A helical minibinder against a Bacillus phage tail assembly chaperone

The starting design is a minibinder of 65 residues, folded into two helices that lie against a helical surface of a phage tail assembly chaperone from Bacillus. Its first helix makes most of the contacts, while the second touches one edge of the site.

The target sequence is: MAVIKIDLERPVQQFELGGKVFEVGYDDESLKKYEKVYLKMKNAYEKYEKLGLSATEKQMQESENKMRDLVTELIELYFGKGSFEHVYEASGKSILNVQKVATFVIKTLNEKGAADLKDKANHYLKK

The starting binder sequence is: GFQEMLKANAKVLIEFFMLKALLRFALKKKKIEEEGGEDAEEEIEEAKEEMEEELEELEEEMENL

In silico complex, binder last:
């Protein structure tokens, strides 16, 4: 009885940033964790948007601190615990550039997922 | 589907950072006004310009999603 080996690449994407290589997973469990953080960010956005012009300086500072914590959580979920300082430094100490890094990760995972599905389909369809 | 989910996440991220830029400016403005320095008006204008540049970059990124 013949055994057919199915050999698939691990669902991780490597990124190099500031001279270090990071692995970012896109397995189902990792994707669910990312979704939970994005939900927290959406909820925080909605909460802090409602404060608007009525916010006291203390409320503004508290909101800023919470938003910073969420960015840190997202980055360390992608790049690993303790990674935020390195990512921030490699981004030129610009939180805007940290946003661009996170957006690049999203775009890369989207393209990688689509390419992997095509490769799997072509493999099984070959005669 | 999956591509729609990732695009939605990118939109959430960009909008979050837009609000963060607005909040940072609002907070900086309040602190400058409380200090009342001789250059307060110029410092507020510089902070506003910085925020506007950040928002322009984020808007461009949103359009490229």
């Amino acid at each position: 009885m013949a055994v057919i080996k199915i050999d698939l690449e691990r669902p991780v994407q490597q990124f190099e940033l500031g001279g270090k290589v990071f692995e970012v997973g896109y397995d189902d469990e990792s994707l669910k964790k990312y979704e939970k953080v994005y939900l927290k960010m959406k909820n925080a956005y909605e909460k802090y948007e409602k404060l608007g012009l009525s916010a006291t300086e203390k409320q503004m500072q508290e909101s800023e601190n919470k938003m910073r914590d969420l960015v840190t959580e997202l980055i360390e979920l992608y790049f690993g615990k303790g990674s935020f300082e390195h990512v921030y430094e490699a981004s030129g100490k610009s939180i805007l550039n940290v946003q661009k890094v996170a957006t690049f990760v999203i775009k890369t995972l989207n393209e990688k997922g689509a390419a992997d599905l095509k490769d799997k389909a072509n493999h099984y369809l070959k005669k | 589907g999956f591509q729609e989910m990732l695009k939605a996440n990118a939109k959430v991220l960009i909008e979050f950072f837009m609000l963060k830029a607005l909040l940072r400016f609002a907070l900086k403005k309040k602190k400058i006004e409380e200090e009342g320095g001789e250059d307060a008006e110029e410092e507020i204008e510089e902070a506003k310009e910085e925020m506007e540049e950040e928002l322009e970059e984020l808007e461009e990124e949103m359009e490229n999603l």

Along the first helix, binder L6 and A10 rest on target I106, and N9 forms a hydrogen bond with target E35. In the middle, binder L13, F16 and F17 cover a largely nonpolar patch that includes target Y38, M41, M67 and V71. Farther along, binder K20, L23 and L27 meet a more polar stretch around target E64. The structures, and the effect of each swap on binding, are computed rather than measured. Every round starts from the best design so far, called the parent, and all swaps are in the binder.

The first round makes K20L in the first helix, where the lysine forms a salt bridge with target E64 and lies against M67. Scoring K20L predicts better binding to the target. The leucine keeps the contact with M67, and binder R24 and L27 now settle against target E64. A nonpolar side chain beside the methionine is probably worth more here than the salt bridge. K20L is carried forward.

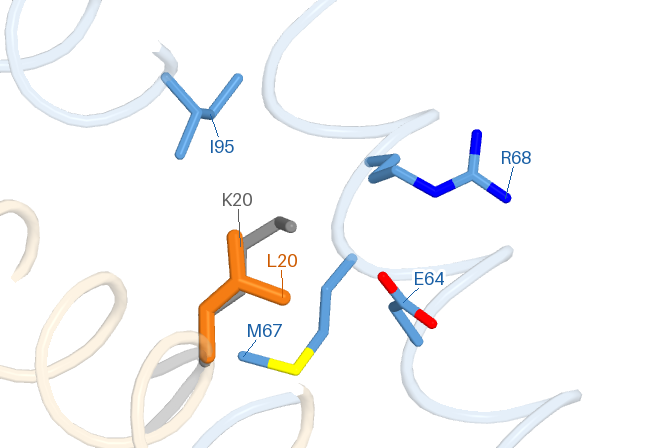
K20L with the old side chain in gray, the new one in orange, and target E64, M67, R68 and I95 in blue. Dashes in these pictures mark polar contacts in a single prediction; the description keeps to bonds found in a majority of the models.

The second round combines F17L, E61A and L65Q. Binder F17 touches target V71 and Q99, E61 on the second helix grazes target T103, and the terminal L65 has no steady partner. If these swaps are engineered into the binder, the target is predicted to find it a tighter partner. L17 retains only target Q99, A61 makes no lasting contact, and Q65 gains a hydrogen bond to target N110. Binder L13 also reaches target L74. The new bond may secure the end of the chain, though no swap can be credited separately. All three join K20L in the new parent.

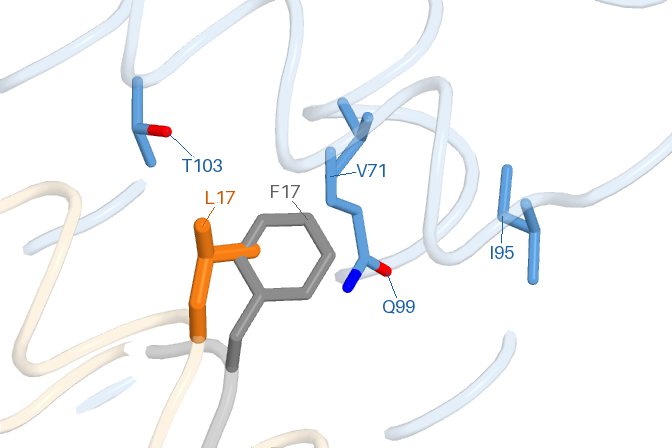
F17L beside target V71, I95, Q99 and T103.

The third round brings L20E, A26E and E54L. Binder L20 lies against target E64 and M67, A26 brushes target M60, and E54 on the second helix hydrogen bonds to target Q99. This variant is predicted to show weaker binding than the parent, which is retained. E20 finds a hydrogen bond to target Q99 but places its negative charge near E64. L54 trades its bond for contact with target L96, and E26 remains marginal. Repulsion between the glutamates is a plausible cost, as is the bond lost at position 54.

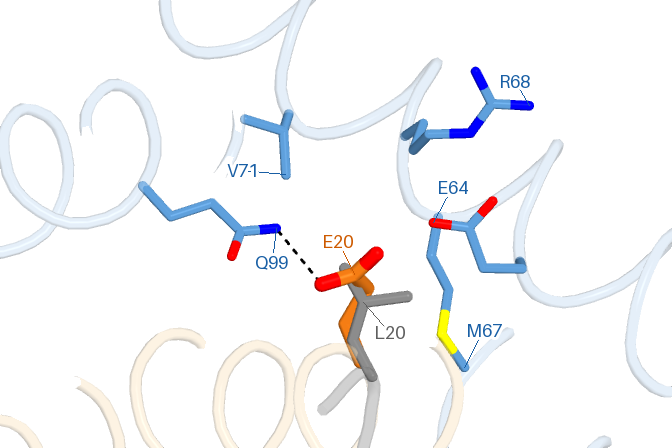
L20E among target E64, M67, R68, V71 and Q99.

The fourth round tests N9L, at an asparagine that hydrogen bonds to target E35 and leans on Y38. The predicted outcome is a large loss of binding, and the swap is dropped. The variant cannot be placed reliably on the target, so its contacts are unknown. Leucine is similar in size to asparagine but has no side-chain hydrogen bond donor, which suggests that the link to E35 matters.

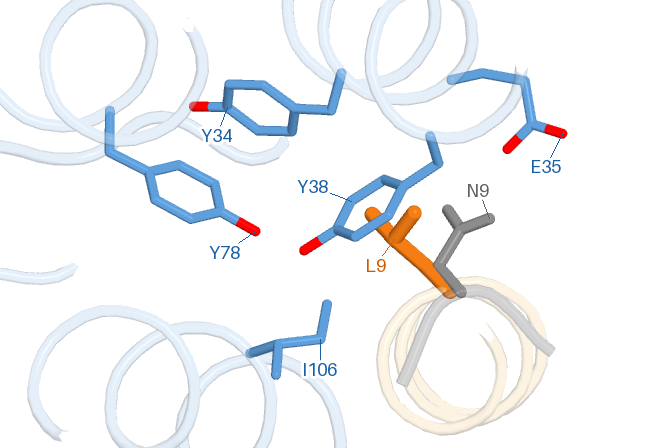
N9L, laid onto the parent's pose, near target Y34, E35 and Y38.

The fifth round makes A10G next door, where the alanine's methyl group rests on target I106. Modelling A10G predicts far poorer binding, so the parent stands. No dependable pose emerges. Glycine removes the methyl group and makes a helix less stable, and either effect could be responsible.

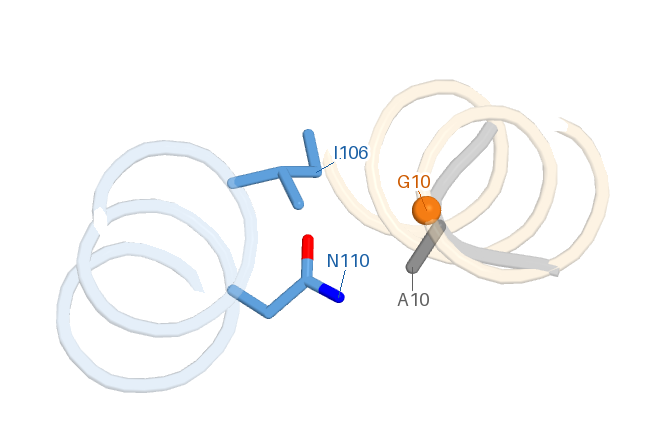
A10G, laid onto the parent's pose, beside target I106 and N110.

The sixth round joins E15Q, L17F and L19Q in the middle of the first helix. Binder E15 grazes target Y45, L17 touches target Q99, and L19 lies across target Y45, Y48 and M67. With these swaps built in, the target is expected to find the binder an essentially unchanged partner. Q15 rests on target Y45, F17 adds target V71 and A102, and Q19 keeps only Y45. Gains at position 17 may offset losses at 19, or each swap may matter little. The parent is kept.

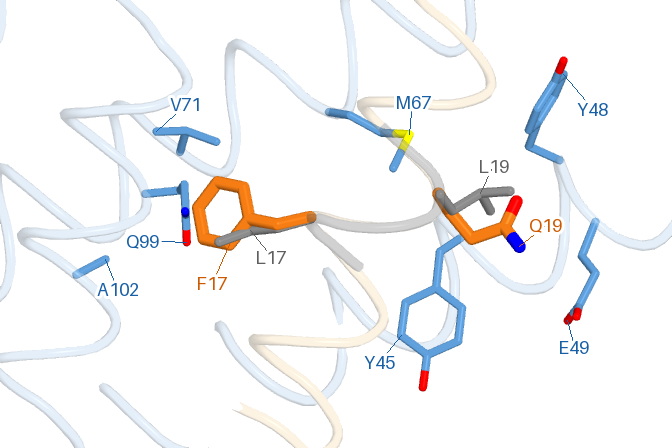
L19Q and L17F with target Y45, Y48, M67, V71, Q99 and A102.

The seventh round sets L17F alongside L23G and E57I. Binder L17 touches target Q99, L23 sits among target Y48, M60, S63 and E64, and the binder's E57 forms a salt bridge from the second helix to target K100. The variant is predicted to bind much more weakly than the parent and is discarded. The pose shifts, with F17 now against target M67, I95 and L96, I57 also on L96, and G23 scarcely reaching the target. Since L17F was tolerated in the previous combination, the missing leucine at 23 and the lost salt bridge are the likelier causes.

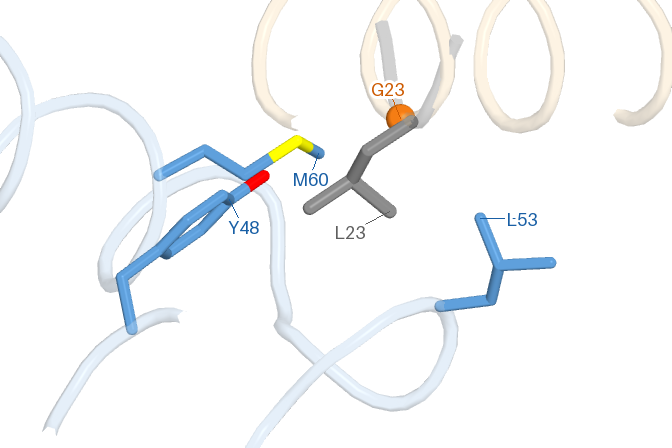
L23G, with the parent laid onto the new pose, near target Y48, L53 and M60.

The eighth round tries E15I alone, at an edge position where the glutamate only skims target Y45. The computed outcome is a large loss of binding, and E15 stays. The isoleucine does pack against Y45, and binder F16 gains target Y45 and V71, but binder L19 loses target Y48 and M67. A β-branched residue may strain the helix or disturb its neighbours, although the contacts do not readily explain so large a drop.

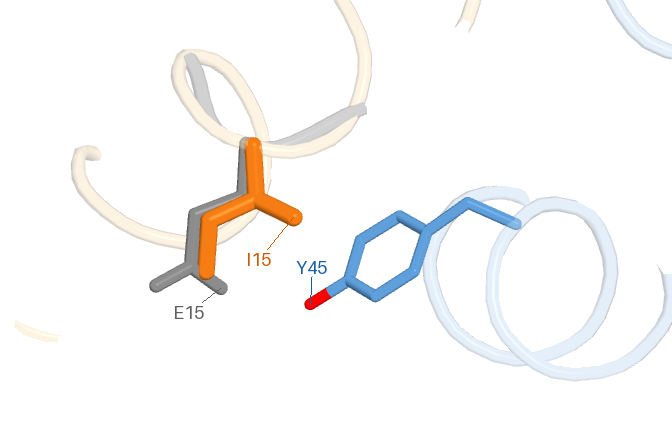
E15I beside target Y45.

The ninth round makes A8N, at a position on the first helix with no steady target contact. Scoring A8N predicts about the same binding. The asparagine finds no partner either, as would be expected for a position outside the interface. The parent keeps its alanine.

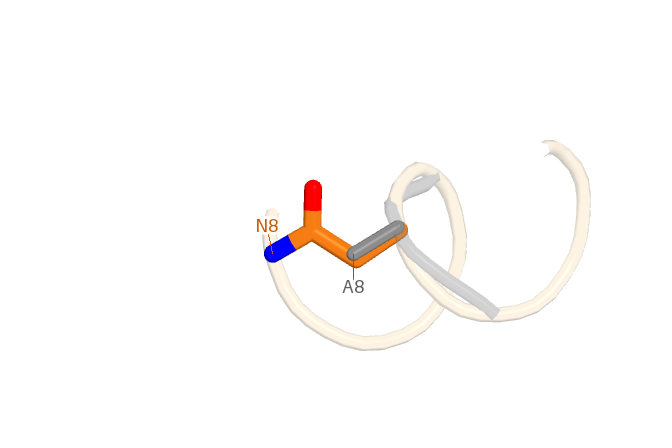
A8N, with no target residue close enough to be drawn.

The tenth round combines K7H, A26F and L27S along the first helix. Binder K7 and A26 lightly touch target N110 and M60 respectively, while L27 covers target M60, Q61 and E64. If these swaps are made, the target is predicted to find the binder a much looser partner, so none is kept. H7 remains marginal, F26 rests on target M60, and S27 hydrogen bonds to target Q61 and E64, but binder R24 loses its salt bridge to E64. The new bonds apparently do not repay the loss of that bridge and of the leucine's packing, though the swaps cannot be separated.

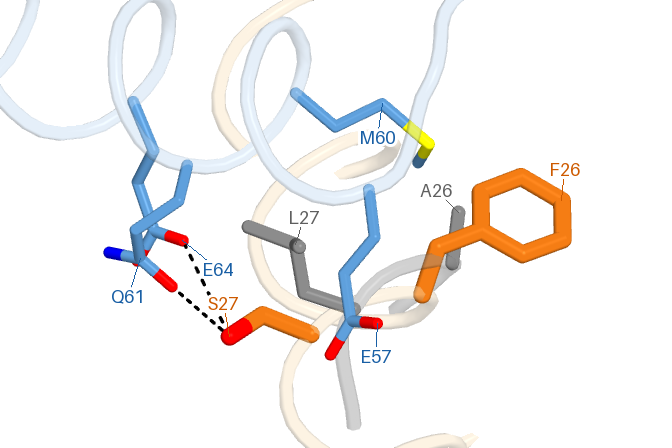
L27S and A26F with target E57, M60, Q61 and E64.

The eleventh round introduces F16D, A26G and L27R. Binder F16 nestles against target M41, M67 and L70, A26 grazes target M60, and L27 spans target M60, Q61 and E64. The variant is expected to show far weaker binding than the parent and is set aside. It adopts a different pose, in which D16 hydrogen bonds to target Y38 and T103, G26 lies near target G113, and R27 pairs with target D28. Burying a carboxylate among methionines and a leucine is costly, which may help drive the helix from its original seat.

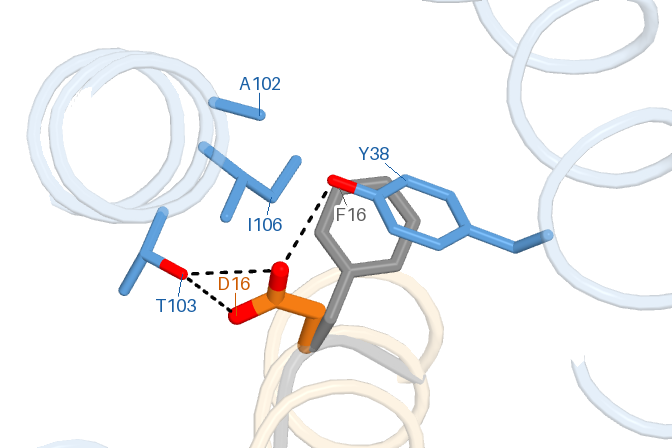
F16D, with the parent laid onto the new pose, near target Y38, A102, T103 and I106.

The twelfth round tests R24K. This arginine on the first helix lies against target E64, forms a salt bridge with it, and hydrogen bonds to target Q99. The modelled outcome is a loss of binding, and R24 is retained. The lysine still touches E64 but makes neither polar link, and its charge sits near target R68. Binder E54 also loses its bond to Q99. Positive charge alone seems insufficient, probably because it takes arginine's reach and several donors to join both partners.

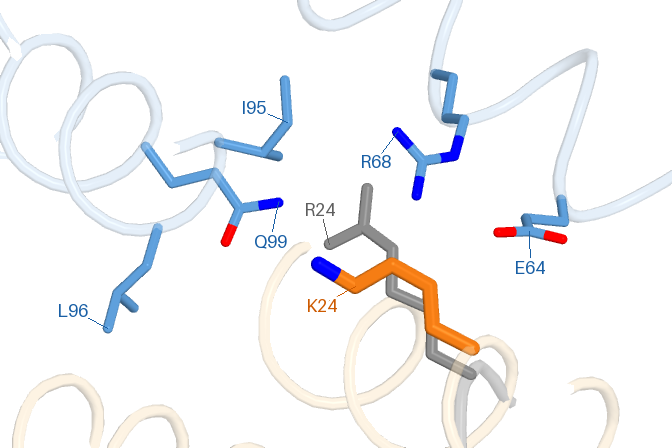
R24K among target E64, R68, I95, L96 and Q99.

The thirteenth round makes L13I, L27A and K30R. Binder L13 is enclosed by target Y38, M41, L74, A102 and T103, L27 covers target M60, Q61 and E64, and K30 touches the target's E57. Modelling these swaps predicts much poorer binding, and the parent remains. The variant has no trustworthy placement. Isoleucine branches closer to the backbone than leucine and may fit the pocket badly, while alanine at 27 gives up much of a packing surface.

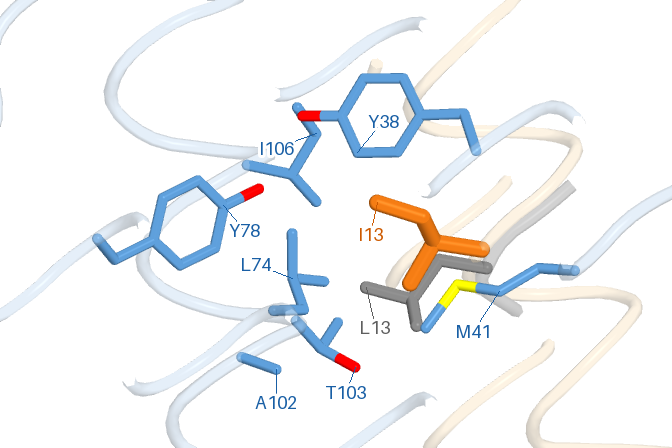
L13I with target Y38, M41, L74, A102 and T103.

The fourteenth round brings F16R, L20M and K30Y. Binder F16 occupies the patch of target M41, M67 and L70, L20 meets target E64 and M67, and K30 rests on target E57. With these swaps in place, the target is expected to find the binder a far looser partner, and they are dropped. There is no reliable pose to inspect. A charge at the nonpolar site of F16 is again a reasonable suspect, but the other swaps may contribute.

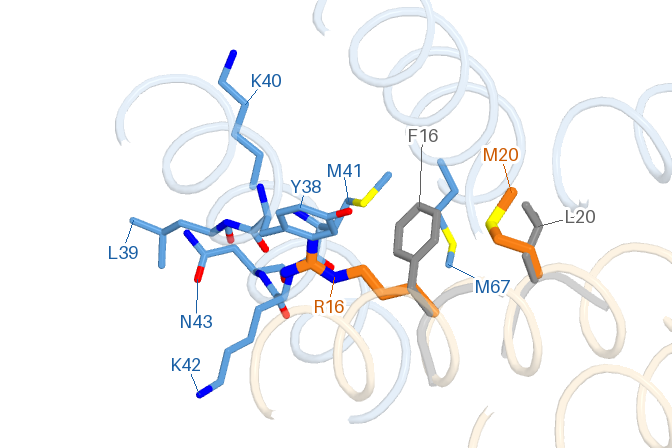
F16R and L20M, laid onto the parent's pose, with target Y38, M41, K42 and M67.

The fifteenth round groups L13I, F16L and K30R. Binder L13 and F16 fill neighbouring parts of the nonpolar centre, sharing target M41, and K30 touches target E57. This variant is predicted to bind much more weakly than the parent, which stays. In the different pose that results, I13 touches target M41 and K42, L16 moves to target Y38, T103 and I106, and R30 has no steady partner. Both central residues are still hydrophobic, so the site appears to select for shape as well.

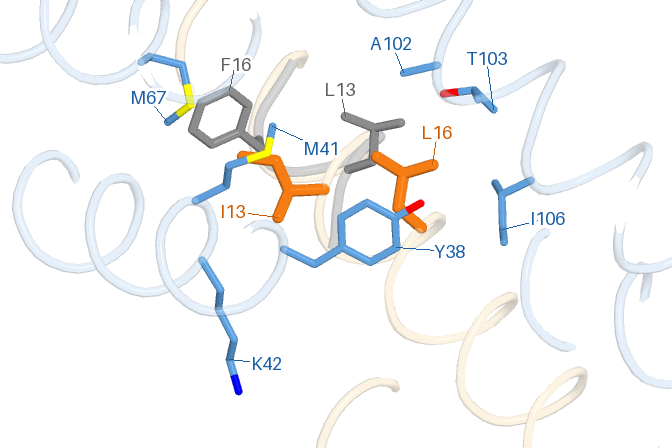
L13I and F16L with target Y38, M41, K42, M67, T103 and I106.

The sixteenth round tries R24H, at the arginine that links target E64 and Q99. The predicted outcome is a large loss of binding, and the swap is not taken up. Histidine hydrogen bonds to target E64 and touches I95, but the salt bridge and its own link to Q99 are gone, and binder L13 slips from target Y38 and A102. Being shorter and mostly uncharged, histidine probably cannot span the two partners, a task at which lysine also fell short.

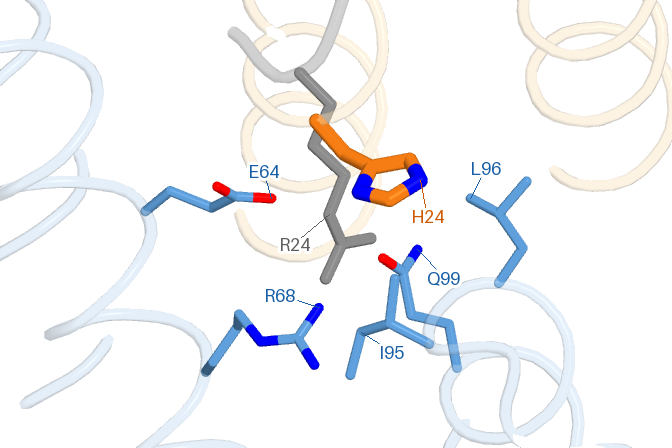
R24H among target E64, R68, I95, L96 and Q99.

The seventeenth round makes Q3S, M5V and V12T toward the start of the first helix. Binder Q3 skims target G113 and A114, M5 lies on target L31 and E35, and V12 touches target Y38 and K42. Scoring these swaps predicts no real change in binding, and the parent is kept. S3 stays peripheral, V5 only grazes target E35, and T12 preserves the contacts of the similarly shaped valine. Binder F2 and K7 gain contacts with target G113 and N110 respectively, which may compensate for the shorter side chain at position 5.

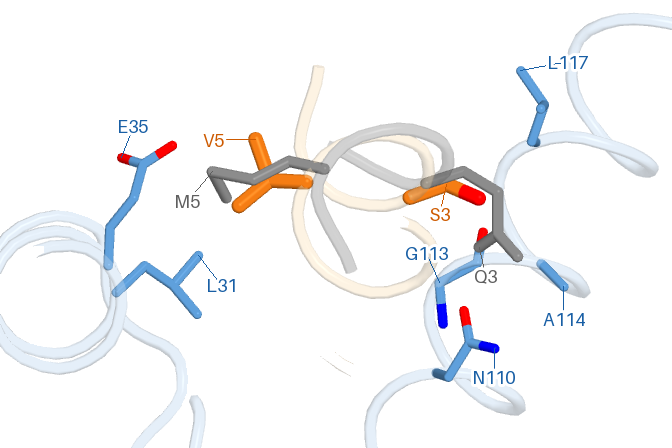
Q3S and M5V with target L31, E35, N110, G113, A114 and L117.

The eighteenth round combines L6R, L23F and E34I. Binder L6 rests on target L109 and N110, with a backbone hydrogen bond to the latter, L23 sits among target Y48, M60, S63 and E64, and E34 lies near the like charge of target E57. If these swaps are introduced, the target is predicted to find the binder a much looser partner, so they are discarded. No convincing pose is found. A charge at 6 or a bulky ring at 23 may outweigh any relief of repulsion at 34.

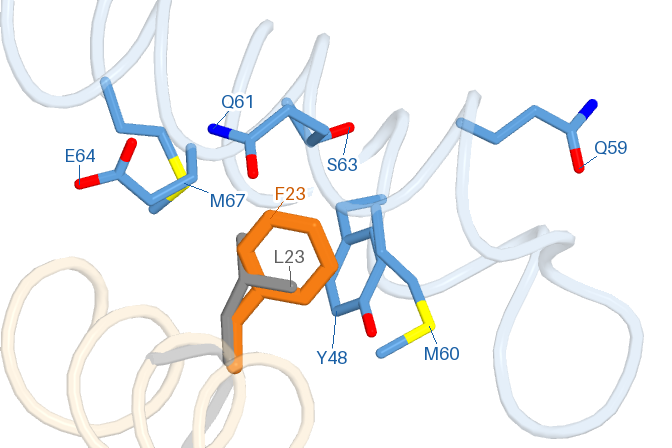
L23F, laid onto the parent's pose, with target Y48, M60, S63, E64 and M67.

The nineteenth round introduces A10I, L13M and L20Y. Binder A10 sits against target I106, L13 fills the pocket between target M41 and A102, and L20 meets target E64 and M67. The variant is expected to bind far more weakly than the parent and is not adopted. Its placement is too uncertain to assign contacts. Larger side chains at 10 and 20 and a longer one at 13 may crowd the interface, but their separate effects are unknown.

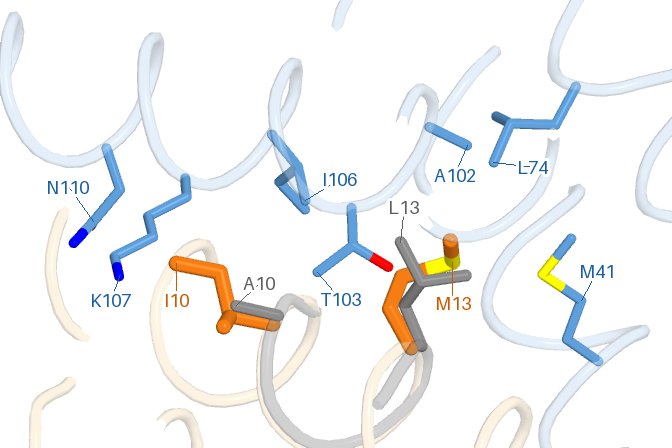
L13M and A10I with target M41, L74, A102, T103 and I106.

The best design overall is the parent formed in the second round, carrying K20L, F17L, E61A and L65Q. It is predicted to bind far better than the starting design, and its interface is modelled with confidence.

Its sequence is: GFQEMLKANAKVLIEFLMLLALLRFALKKKKIEEEGGEDAEEEIEEAKEEMEEELEELEEAMENQ

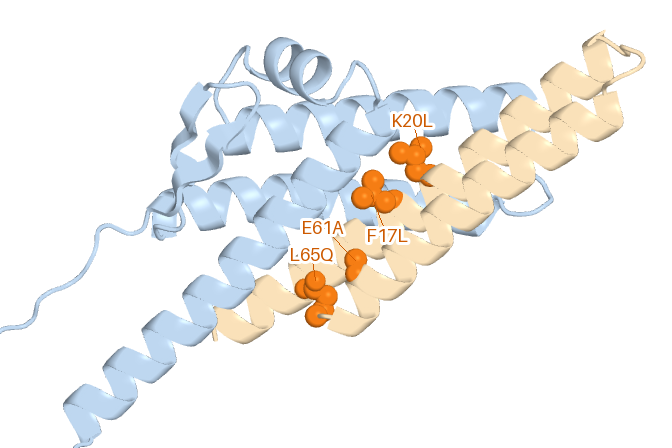
The whole final complex, with the target in pale blue, the binder in pale orange and the side chains that differ from the start as orange spheres.

Against this target, the predictions favor a long helix with a closely fitted nonpolar face. At its centre, binder L13 sits among target Y38, M41, L74 and A102, and F16 lies on target M41, M67 and L70. Leucines at binder positions 6, 20, 23 and 27 extend that face, and an alanine at 10 meets target I106. Single swaps support leucine over lysine at 20 and alanine over glycine at 10, whereas the case for the others rests on contacts and combined swaps.

The predictions also favor particular polar side chains on either side of the centre: asparagine at binder position 9 for target E35, and arginine at 24 for target E64 and Q99. Binder E54, E57 and Q65 add links to target Q99, K100 and N110 respectively, although none is tested alone. Binder position 8 accepts asparagine, and positions 3, 5, 12, 17 and 19 show some latitude within combinations. The changes that the predictions advise against are glycine on the contact face, isoleucine at 15, leucine at 9, and lysine or histidine at 24. With less certainty, they also disfavor charges at 6 and 16, an acid at 20, and any reshaping or trimming of the side chains at 13, 16, 23 and 27.